# Mutating a minibinder against the nucleotide exchange factor GrpE

The target was the nucleotide exchange factor GrpE from Actinomycetes.

Target sequence: MIAKAAAWWRQMRRGRGETPPDPERDLLVAAMIDIGDRLRDRDPALWKRLNRHLGEVGVECVIVDGQPYDERLHDAVGREPTADPDLQKTVASTERAGYVDRGRVLRLPEVMVFRTEGIGDDG

Starting minibinder sequence: MEERKFREIRERVEEFLNEDDREEFERYFEAAIRRGLSAEETLDFISEEARRAGNYELFRAVRRLARAVFQ

A model of the two together, with the target as the first chain:
Amino acid sequence: MIAKAAAWWRQMRRGRGETPPDPERDLLVAAMIDIGDRLRDRDPALWKRLNRHLGEVGVECVIVDGQPYDERLHDAVGREPTADPDLQKTVASTERAGYVDRGRVLRLPEVMVFRTEGIGDDG
Amino acid sequence: MEERKFREIRERVEEFLNEDDREEFERYFEAAIRRGLSAEETLDFISEEARRAGNYELFRAVRRLARAVFQ
């Protein structure tokens, strides 16, 4: 549904910057995302409510826990050791959510990636 | 020693867990104690159980707790 709506809107605008510029909205969205980053661990229920409101205006929160790691879509910021080879190169956790604003990528999710290498954690 | 680490875990767990995960954490914690696991092994056990159950938020919270207590 969201991808279909975004494609329809793009068609109506005819490739002239898919979304009309709205710098004040963009600043508010960025501010809400920044506040949300600080809120996530202290009040996860409120953080989820914030993301629902962002979603209502087309800003989607991206959490990719458990998905295969894809360097084009995910920004790896660390490794999580695992003895399970089936977990190799999968996302262990999303450390900072990604965001997409009506099809425009604002930032990629920052992730911990499972690695079987035992990088100093085999103790 | 281990009693001090277990006390530190119990005192700090609320810094990292949301309310929705407390009951699940406690179940895994008790299972680990029954198995005689050390304090560090207990948190490793809990995080793995959370991951296998699909609760990635609890997994992440427990990994953060383990890093805070054991560096």

All structures and binding outcomes described here were computed predictions, and none was measured.

## Y56H and A61R

The first mutant combined Y56H and A61R, both in the binder's fourth helix, and gave a large predicted gain. Tyr56 had rested against the target's loop residues Asp65 and Gly66, and histidine kept only Asp65. Ala61 had made no lasting contact, whereas arginine reached a target helix, forming a salt bridge with Asp41, packing against it and hydrogen bonding to the Arg40 backbone. That looked the likelier source of the gain, although this mutant could not separate the two changes. Both were carried forward as the baseline.

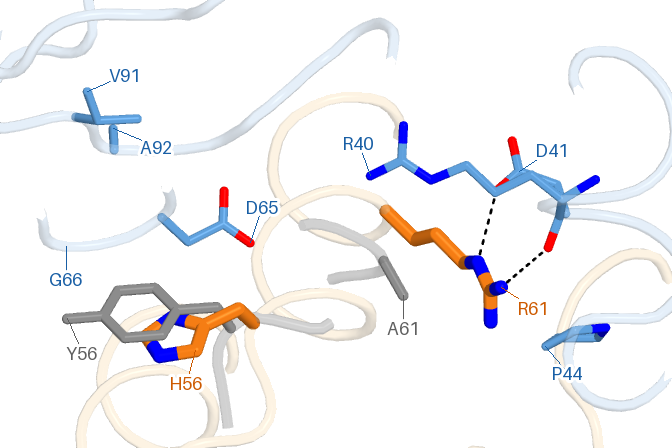
Y56H and A61R near target Arg40, Asp41, Asp65 and Gly66, with old side chains gray, new ones orange and target residues blue. Only one of the repeated predictions is pictured each time, with dashes for its possible hydrogen bonds; the text follows the consensus of the predictions, so the two can differ.

## E57I and R60K

Changing the same helix with E57I and R60K was predicted to be severely damaging. Binder Glu57 had paired with target Arg40, despite lying near the like-charged Asp41 and Asp65. Isoleucine could not form that salt bridge and, in a different pose, lay against target Arg96. Lys60 kept the bridge to Asp41 but lost the arginine's packing on target Arg40, Ser93 and Glu95. Either loss could have been responsible, and the baseline stood.

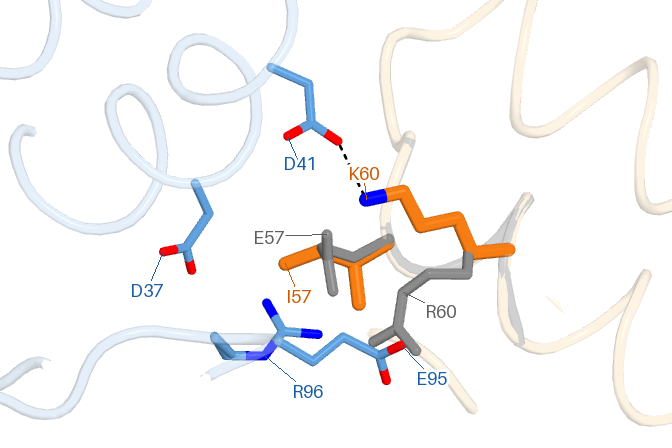
E57I and R60K near target Asp41, Glu95 and Arg96, with the old binder laid onto the new pose.

## F59L

With F59L, predicted affinity decreased sharply. The ring of Phe59, on the binder's fourth helix, had covered Ala92, Ser93 and Phe114 on the target's strands, and the mutant could not be placed with confidence. Leucine is also hydrophobic, but it probably lacked the broad, flat face that this patch favored.

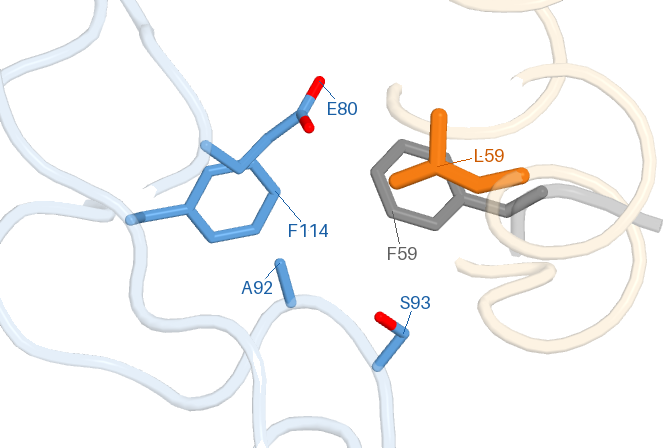
F59L beside target Ala92, Ser93 and Phe114.

## F16K and N18L

F16K, in the binder's first helix, and N18L, in the following loop, together produced a large predicted loss. Phe16 had no regular contact with the target, and lysine only grazed target Asp41 and Pro44. Asn18 had brushed Pro44, while leucine settled against target Ala45. These small differences hardly explained the result, though replacing an aromatic residue with a charge may have disturbed the binder's own packing.

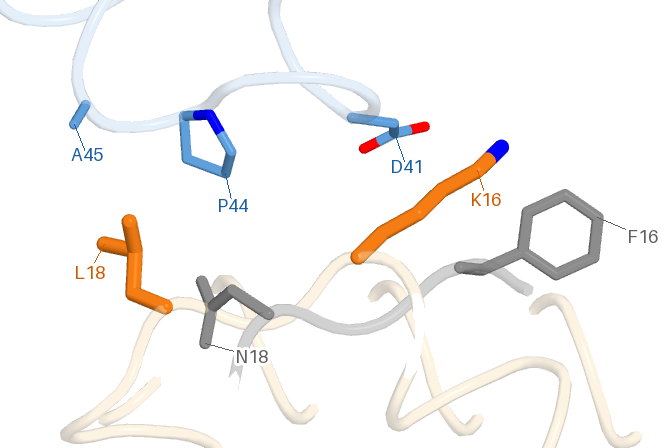
F16K and N18L near target Asp41, Pro44 and Ala45.

## R60K and R61H

The double mutant R60K and R61H was computed to be strongly unfavorable, and no reliable pose emerged. In the baseline, both binder arginines had formed salt bridges with target Asp41. Lysine keeps the charge without the flat guanidinium group, and histidine is shorter and mostly neutral, so together they probably weakened the hold on that aspartate.

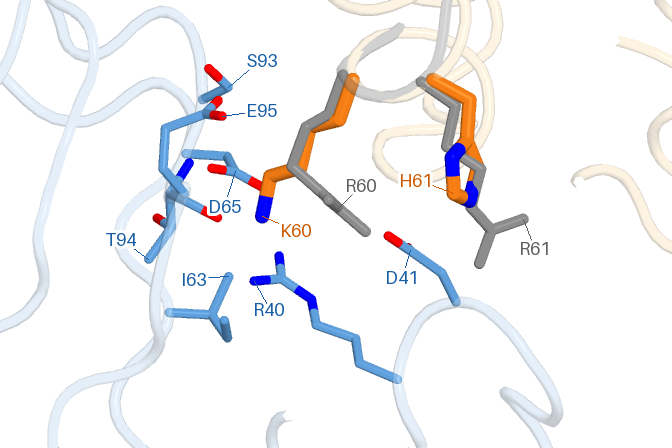
R60K and R61H near target Arg40, Asp41 and Glu95, with the mutant laid onto the earlier design's pose.

## S47K

Predicted affinity decreased with S47K, in the binder's third helix. Ser47 had stayed clear of the target, and lysine added a salt bridge to target Glu80. However, binder Arg67 lost its bridges to Glu80 and target Glu95, while binder Arg63 stopped packing on Glu80 and picked up target Glu95 and Met112. Binder Phe59 also came to touch Glu80. The lysine seemed to compete for a carboxylate that was already well partnered.

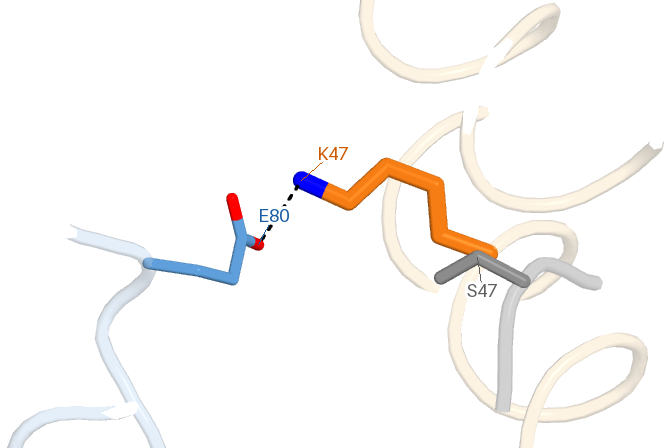
S47K beside target Glu80.

## R61A

Restoring the original alanine with R61A caused a large predicted loss. The salt bridge and packing with target Asp41 disappeared, along with the hydrogen bond to the target's Arg40 backbone. Because His56 was still present, this mutant isolated binder Arg61 as a major contributor and suggested that it explained much of the first gain.

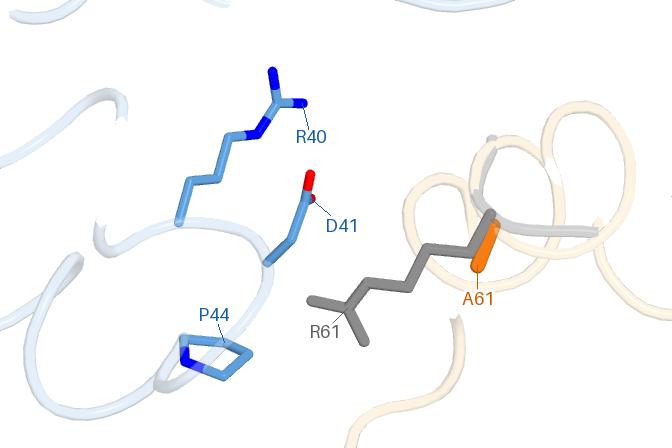
R61A facing target Arg40, Asp41 and Pro44.

## E2D and R61A

Pairing E2D with R61A was likewise predicted to be highly damaging. Position 2, at the start of the binder's first helix, made no lasting target contact as either glutamate or aspartate. Ala61 again fell short of target Arg40 and Asp41, which was enough to account for the outcome.

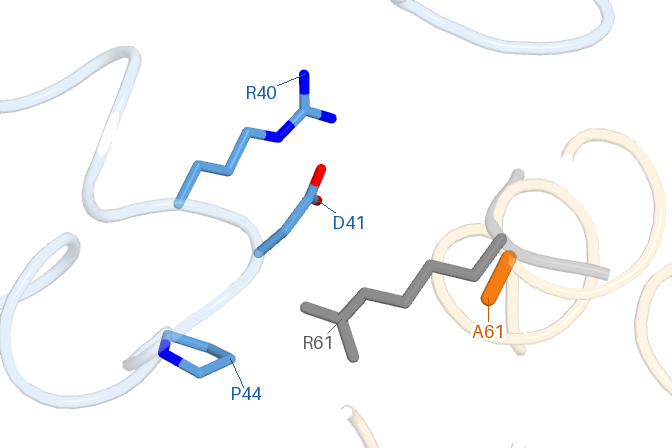
R61A in the double mutant, near target Arg40, Asp41 and Pro44.

## E57D and F59T

E57D with F59T was computed to be very unfavorable, leaving the binder's placement uncertain. Aspartate kept the charge of Glu57 but offered less reach toward target Arg40. Threonine, small and polar, could hardly replace a phenyl ring over target Ala92, Ser93 and Phe114. Given the F59L result, the missing ring may have been sufficient, so the cost of Asp57 remained unknown.

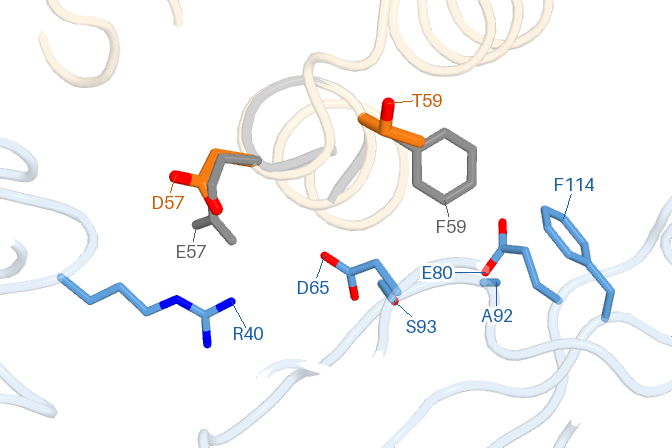
E57D and F59T near target Arg40, Ala92, Ser93 and Phe114, with the mutant laid onto the earlier design's pose.

## E57L and R61T

A steep decrease in predicted affinity followed E57L and R61T, again without a dependable pose. Binder Glu57 and Arg61 had offered complementary charges to the adjacent target residues Arg40 and Asp41, and neither replacement could form a salt bridge. Since losing Arg61 had already been costly alone, the leucine's share could not be judged.

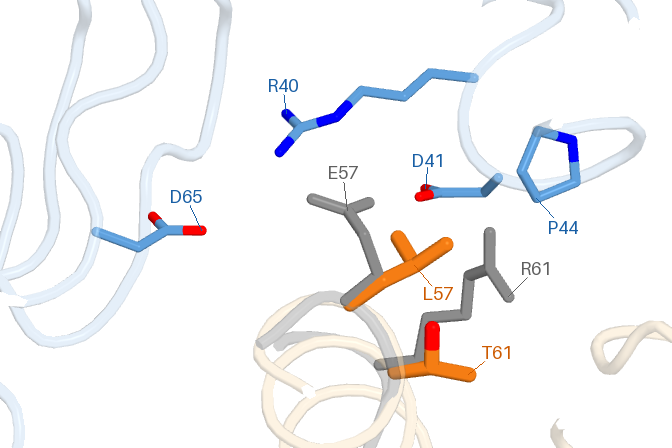
E57L and R61T near target Arg40, Asp41 and Asp65.

## F45Y

F45Y, in the binder's third helix, was predicted to be advantageous. Neither phenylalanine nor tyrosine made a persistent contact with the target, so the contacts at this position did not explain the gain. The added hydroxyl may have acted within the binder, perhaps steadying the arrangement of its helices. Tyr45 joined His56 and Arg61 in the new baseline.

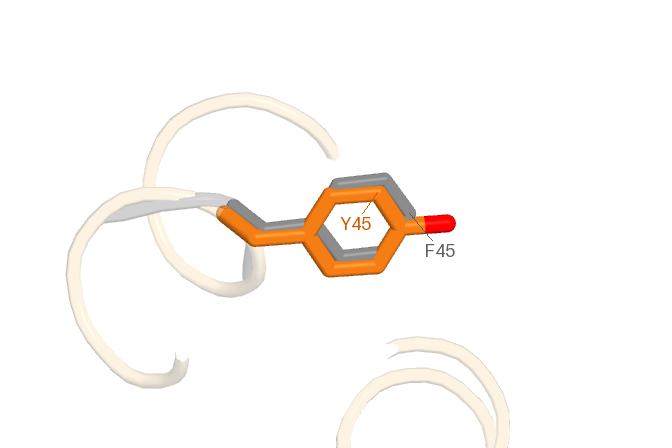
F45Y, with no target residue close enough to be drawn.

## S47K with Tyr45 present

On this baseline, S47K gave a large predicted loss. Lys47 once more bridged to target Glu80, binder Arg67 lost both its glutamate partners, and binder Arg63 shifted toward target Glu95 and Met112. The repeat supported the idea that a new salt bridge can cost more than it brings when it displaces existing ones.

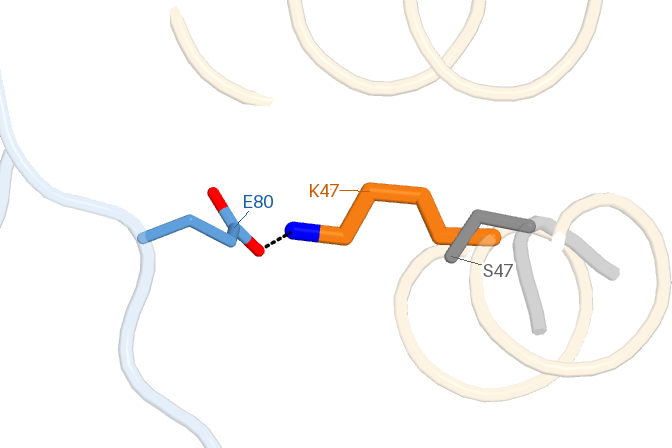
S47K and target Glu80 in the Tyr45 background.

## R63P

The R63P mutant was computed to be deeply unfavorable and had no convincing pose. Binder Arg63 had both packed against target Glu80 and paired with its charge. Proline removed that side chain and, lacking a backbone amide hydrogen, probably also distorted the fourth helix, which carried most of the interface.

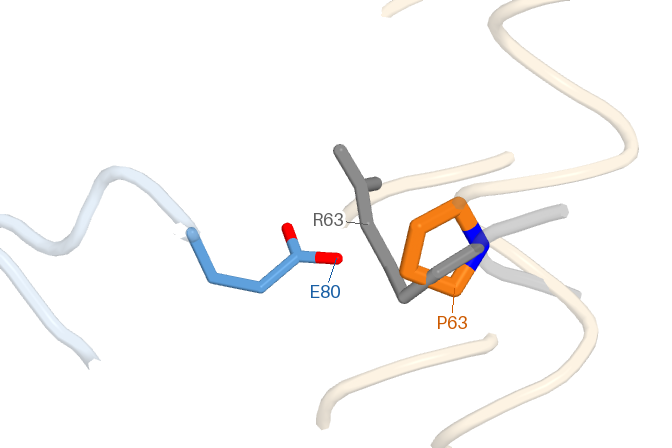
R63P near target Glu80, with the mutant laid onto the earlier design's pose.

## F59M

Predicted affinity fell heavily with F59M, and the binder's position was again unresolved. Methionine is flexible and fairly large, yet it apparently could not reproduce the fit of Phe59 on target Ala92, Ser93 and Phe114. As with leucine, hydrophobicity alone seemed insufficient.

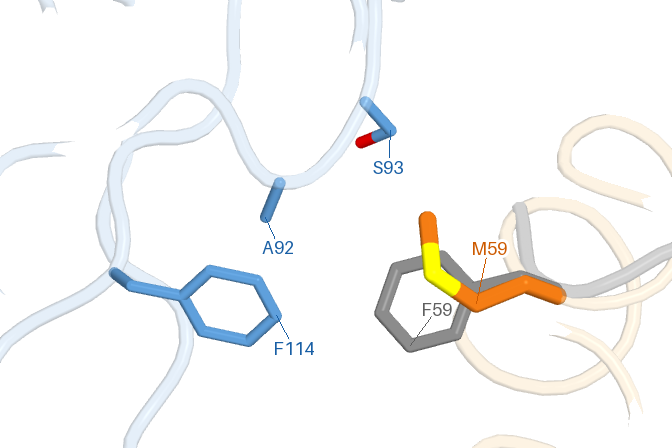
F59M near target Ala92, Ser93 and Phe114, with the mutant laid onto the earlier design's pose.

## F59L and R64K

Combining F59L with R64K, further along the fourth helix, was predicted to be very damaging. Leu59 made only glancing contact with target Ala92 and no longer reached Ser93 or Phe114, while Lys64 preserved the arginine's salt bridge to target Asp41. Binder His56 gained a hydrogen bond to the Ala92 backbone, and binder Asn18 came away from target Pro44. The uncovered strand surface was the most evident defect.

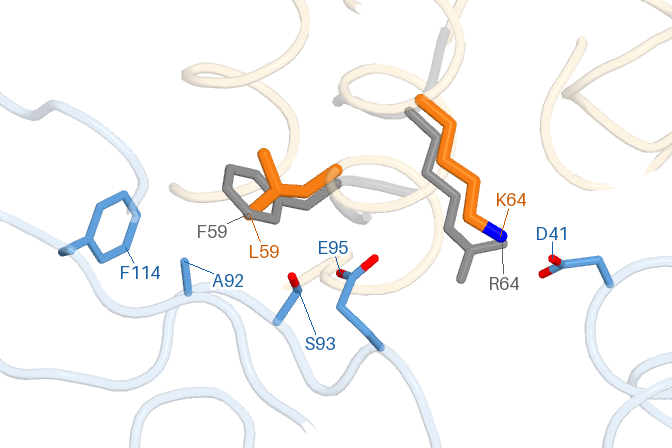
F59L and R64K near target Asp41, Ala92, Ser93 and Phe114.

## N18D and S47K

N18D and S47K together brought a large predicted loss. In this baseline, binder Asn18 hydrogen bonded to the backbone of target Asp41 and lay against Pro44; aspartate, lacking the amide donor, kept only the packing. Lys47 again engaged target Glu80 at the expense of binder Arg67. New hydrogen bonds from binder His56 and Arg61 to the target backbone did not compensate. S47K had been comparably costly alone, so the effect of Asp18 was unclear.

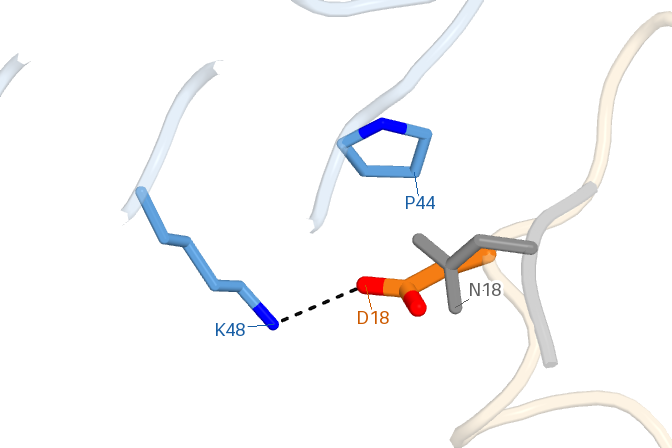
N18D near target Pro44 and Lys48, with the old binder laid onto the new pose.

## R64K

On its own, R64K was computed to be unfavorable. Both side chains formed a salt bridge with target Asp41, so the contacts gave no clear reason. Arginine's guanidinium can engage a carboxylate more extensively than lysine's amine, which may have mattered here.

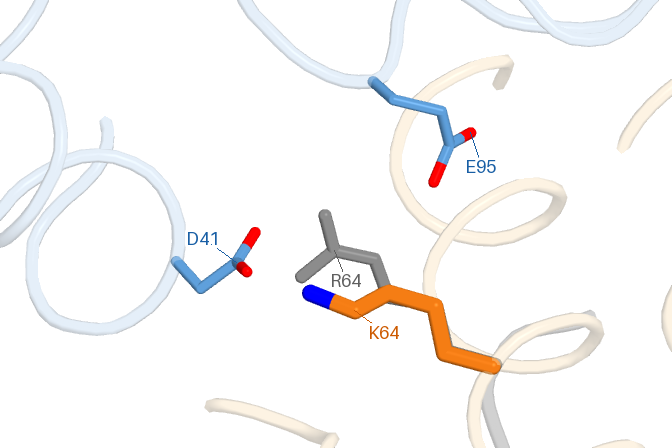
R64K near target Asp41 and Glu95.

## R61G and R67L

The R61G and R67L mutant showed a major decrease in predicted affinity and yielded no trustworthy pose. Glycine removed the side chain that had met target Asp41 and may have loosened the fourth helix. Leucine removed the charge with which binder Arg67 had spanned target Glu80 and Glu95. Arg61 was already known to matter, leaving the separate cost at position 67 unsettled.

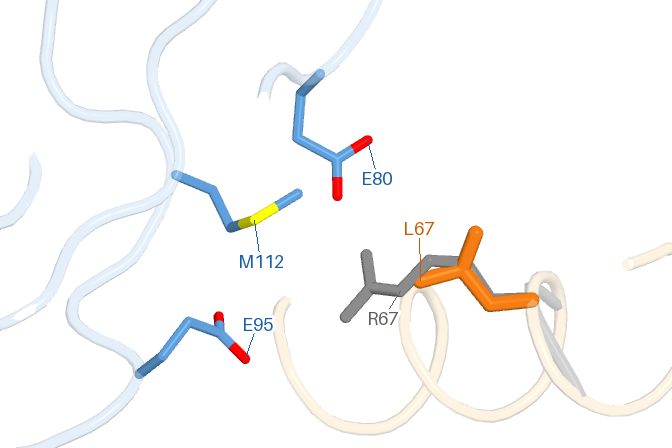
R67L near target Glu80, Glu95 and Met112, with the mutant laid onto the earlier design's pose.

## S47K and F59L

S47K combined with F59L was predicted to be severely damaging, and the pose shifted. Leu59 retained only target Ala92. Lys47 paired with target Glu80, while binder Arg63 lost its packing there and Arg67 lost its bridges to Glu80 and target Glu95. Neither mutation appeared to repair the other's defect.

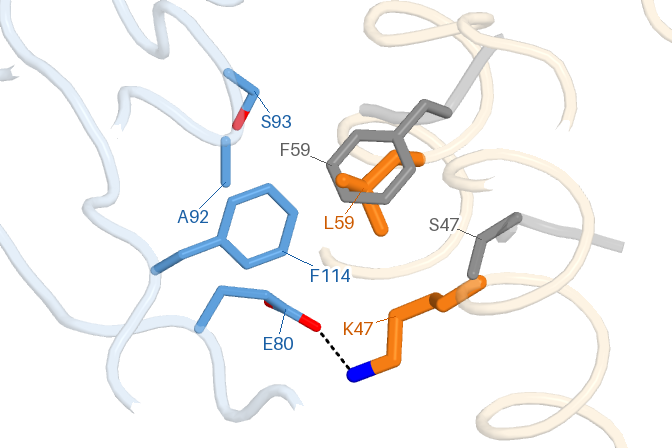
S47K and F59L near target Glu80, Ala92, Ser93 and Phe114.

## What GrpE wanted from a binder

The best design carried F45Y, Y56H and A61R. It had a confidently modelled interface and a large predicted gain over the start.

Final minibinder sequence: MEERKFREIRERVEEFLNEDDREEFERYFEAAIRRGLSAEETLDYISEEARRAGNHELFRRVRRLARAVFQ

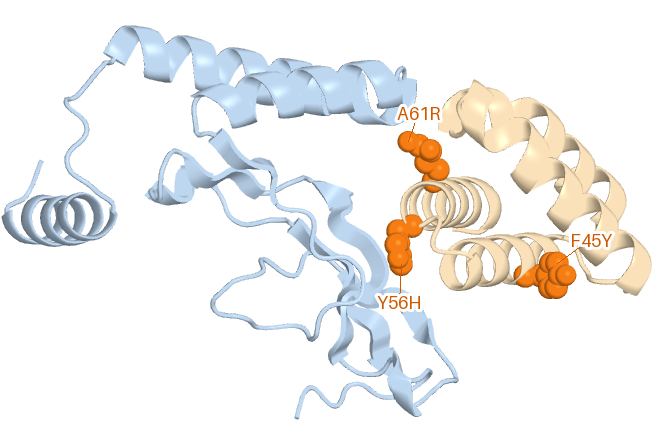
The final complex, with the target pale blue, the binder pale orange and the side chains that differ from the start as orange spheres.

The predictions favored a helix presenting several arginines and an aromatic ring. Binder Arg60, Arg61 and Arg64 gathered around target Asp41, with single mutations supporting arginine at 61 and 64. Binder Arg63 and Arg67 paired with target Glu80, and Arg67 also reached Glu95. Phenylalanine at 59 suited the target's Ala92, Ser93 and Phe114 better than leucine or methionine did.

At the edges, binder Glu57 complemented target Arg40, Asn18 met the Asp41 backbone and Pro44, His56 touched Asp65, and Arg51 packed on Leu87 and Phe114, though none of these was tested alone. Tyrosine was preferred at binder position 45, away from the interface.

The predictions argued against removing the ring at 59, shortening the arginines facing Asp41, putting proline in the fourth helix, or adding a lysine at 47 to compete for target Glu80.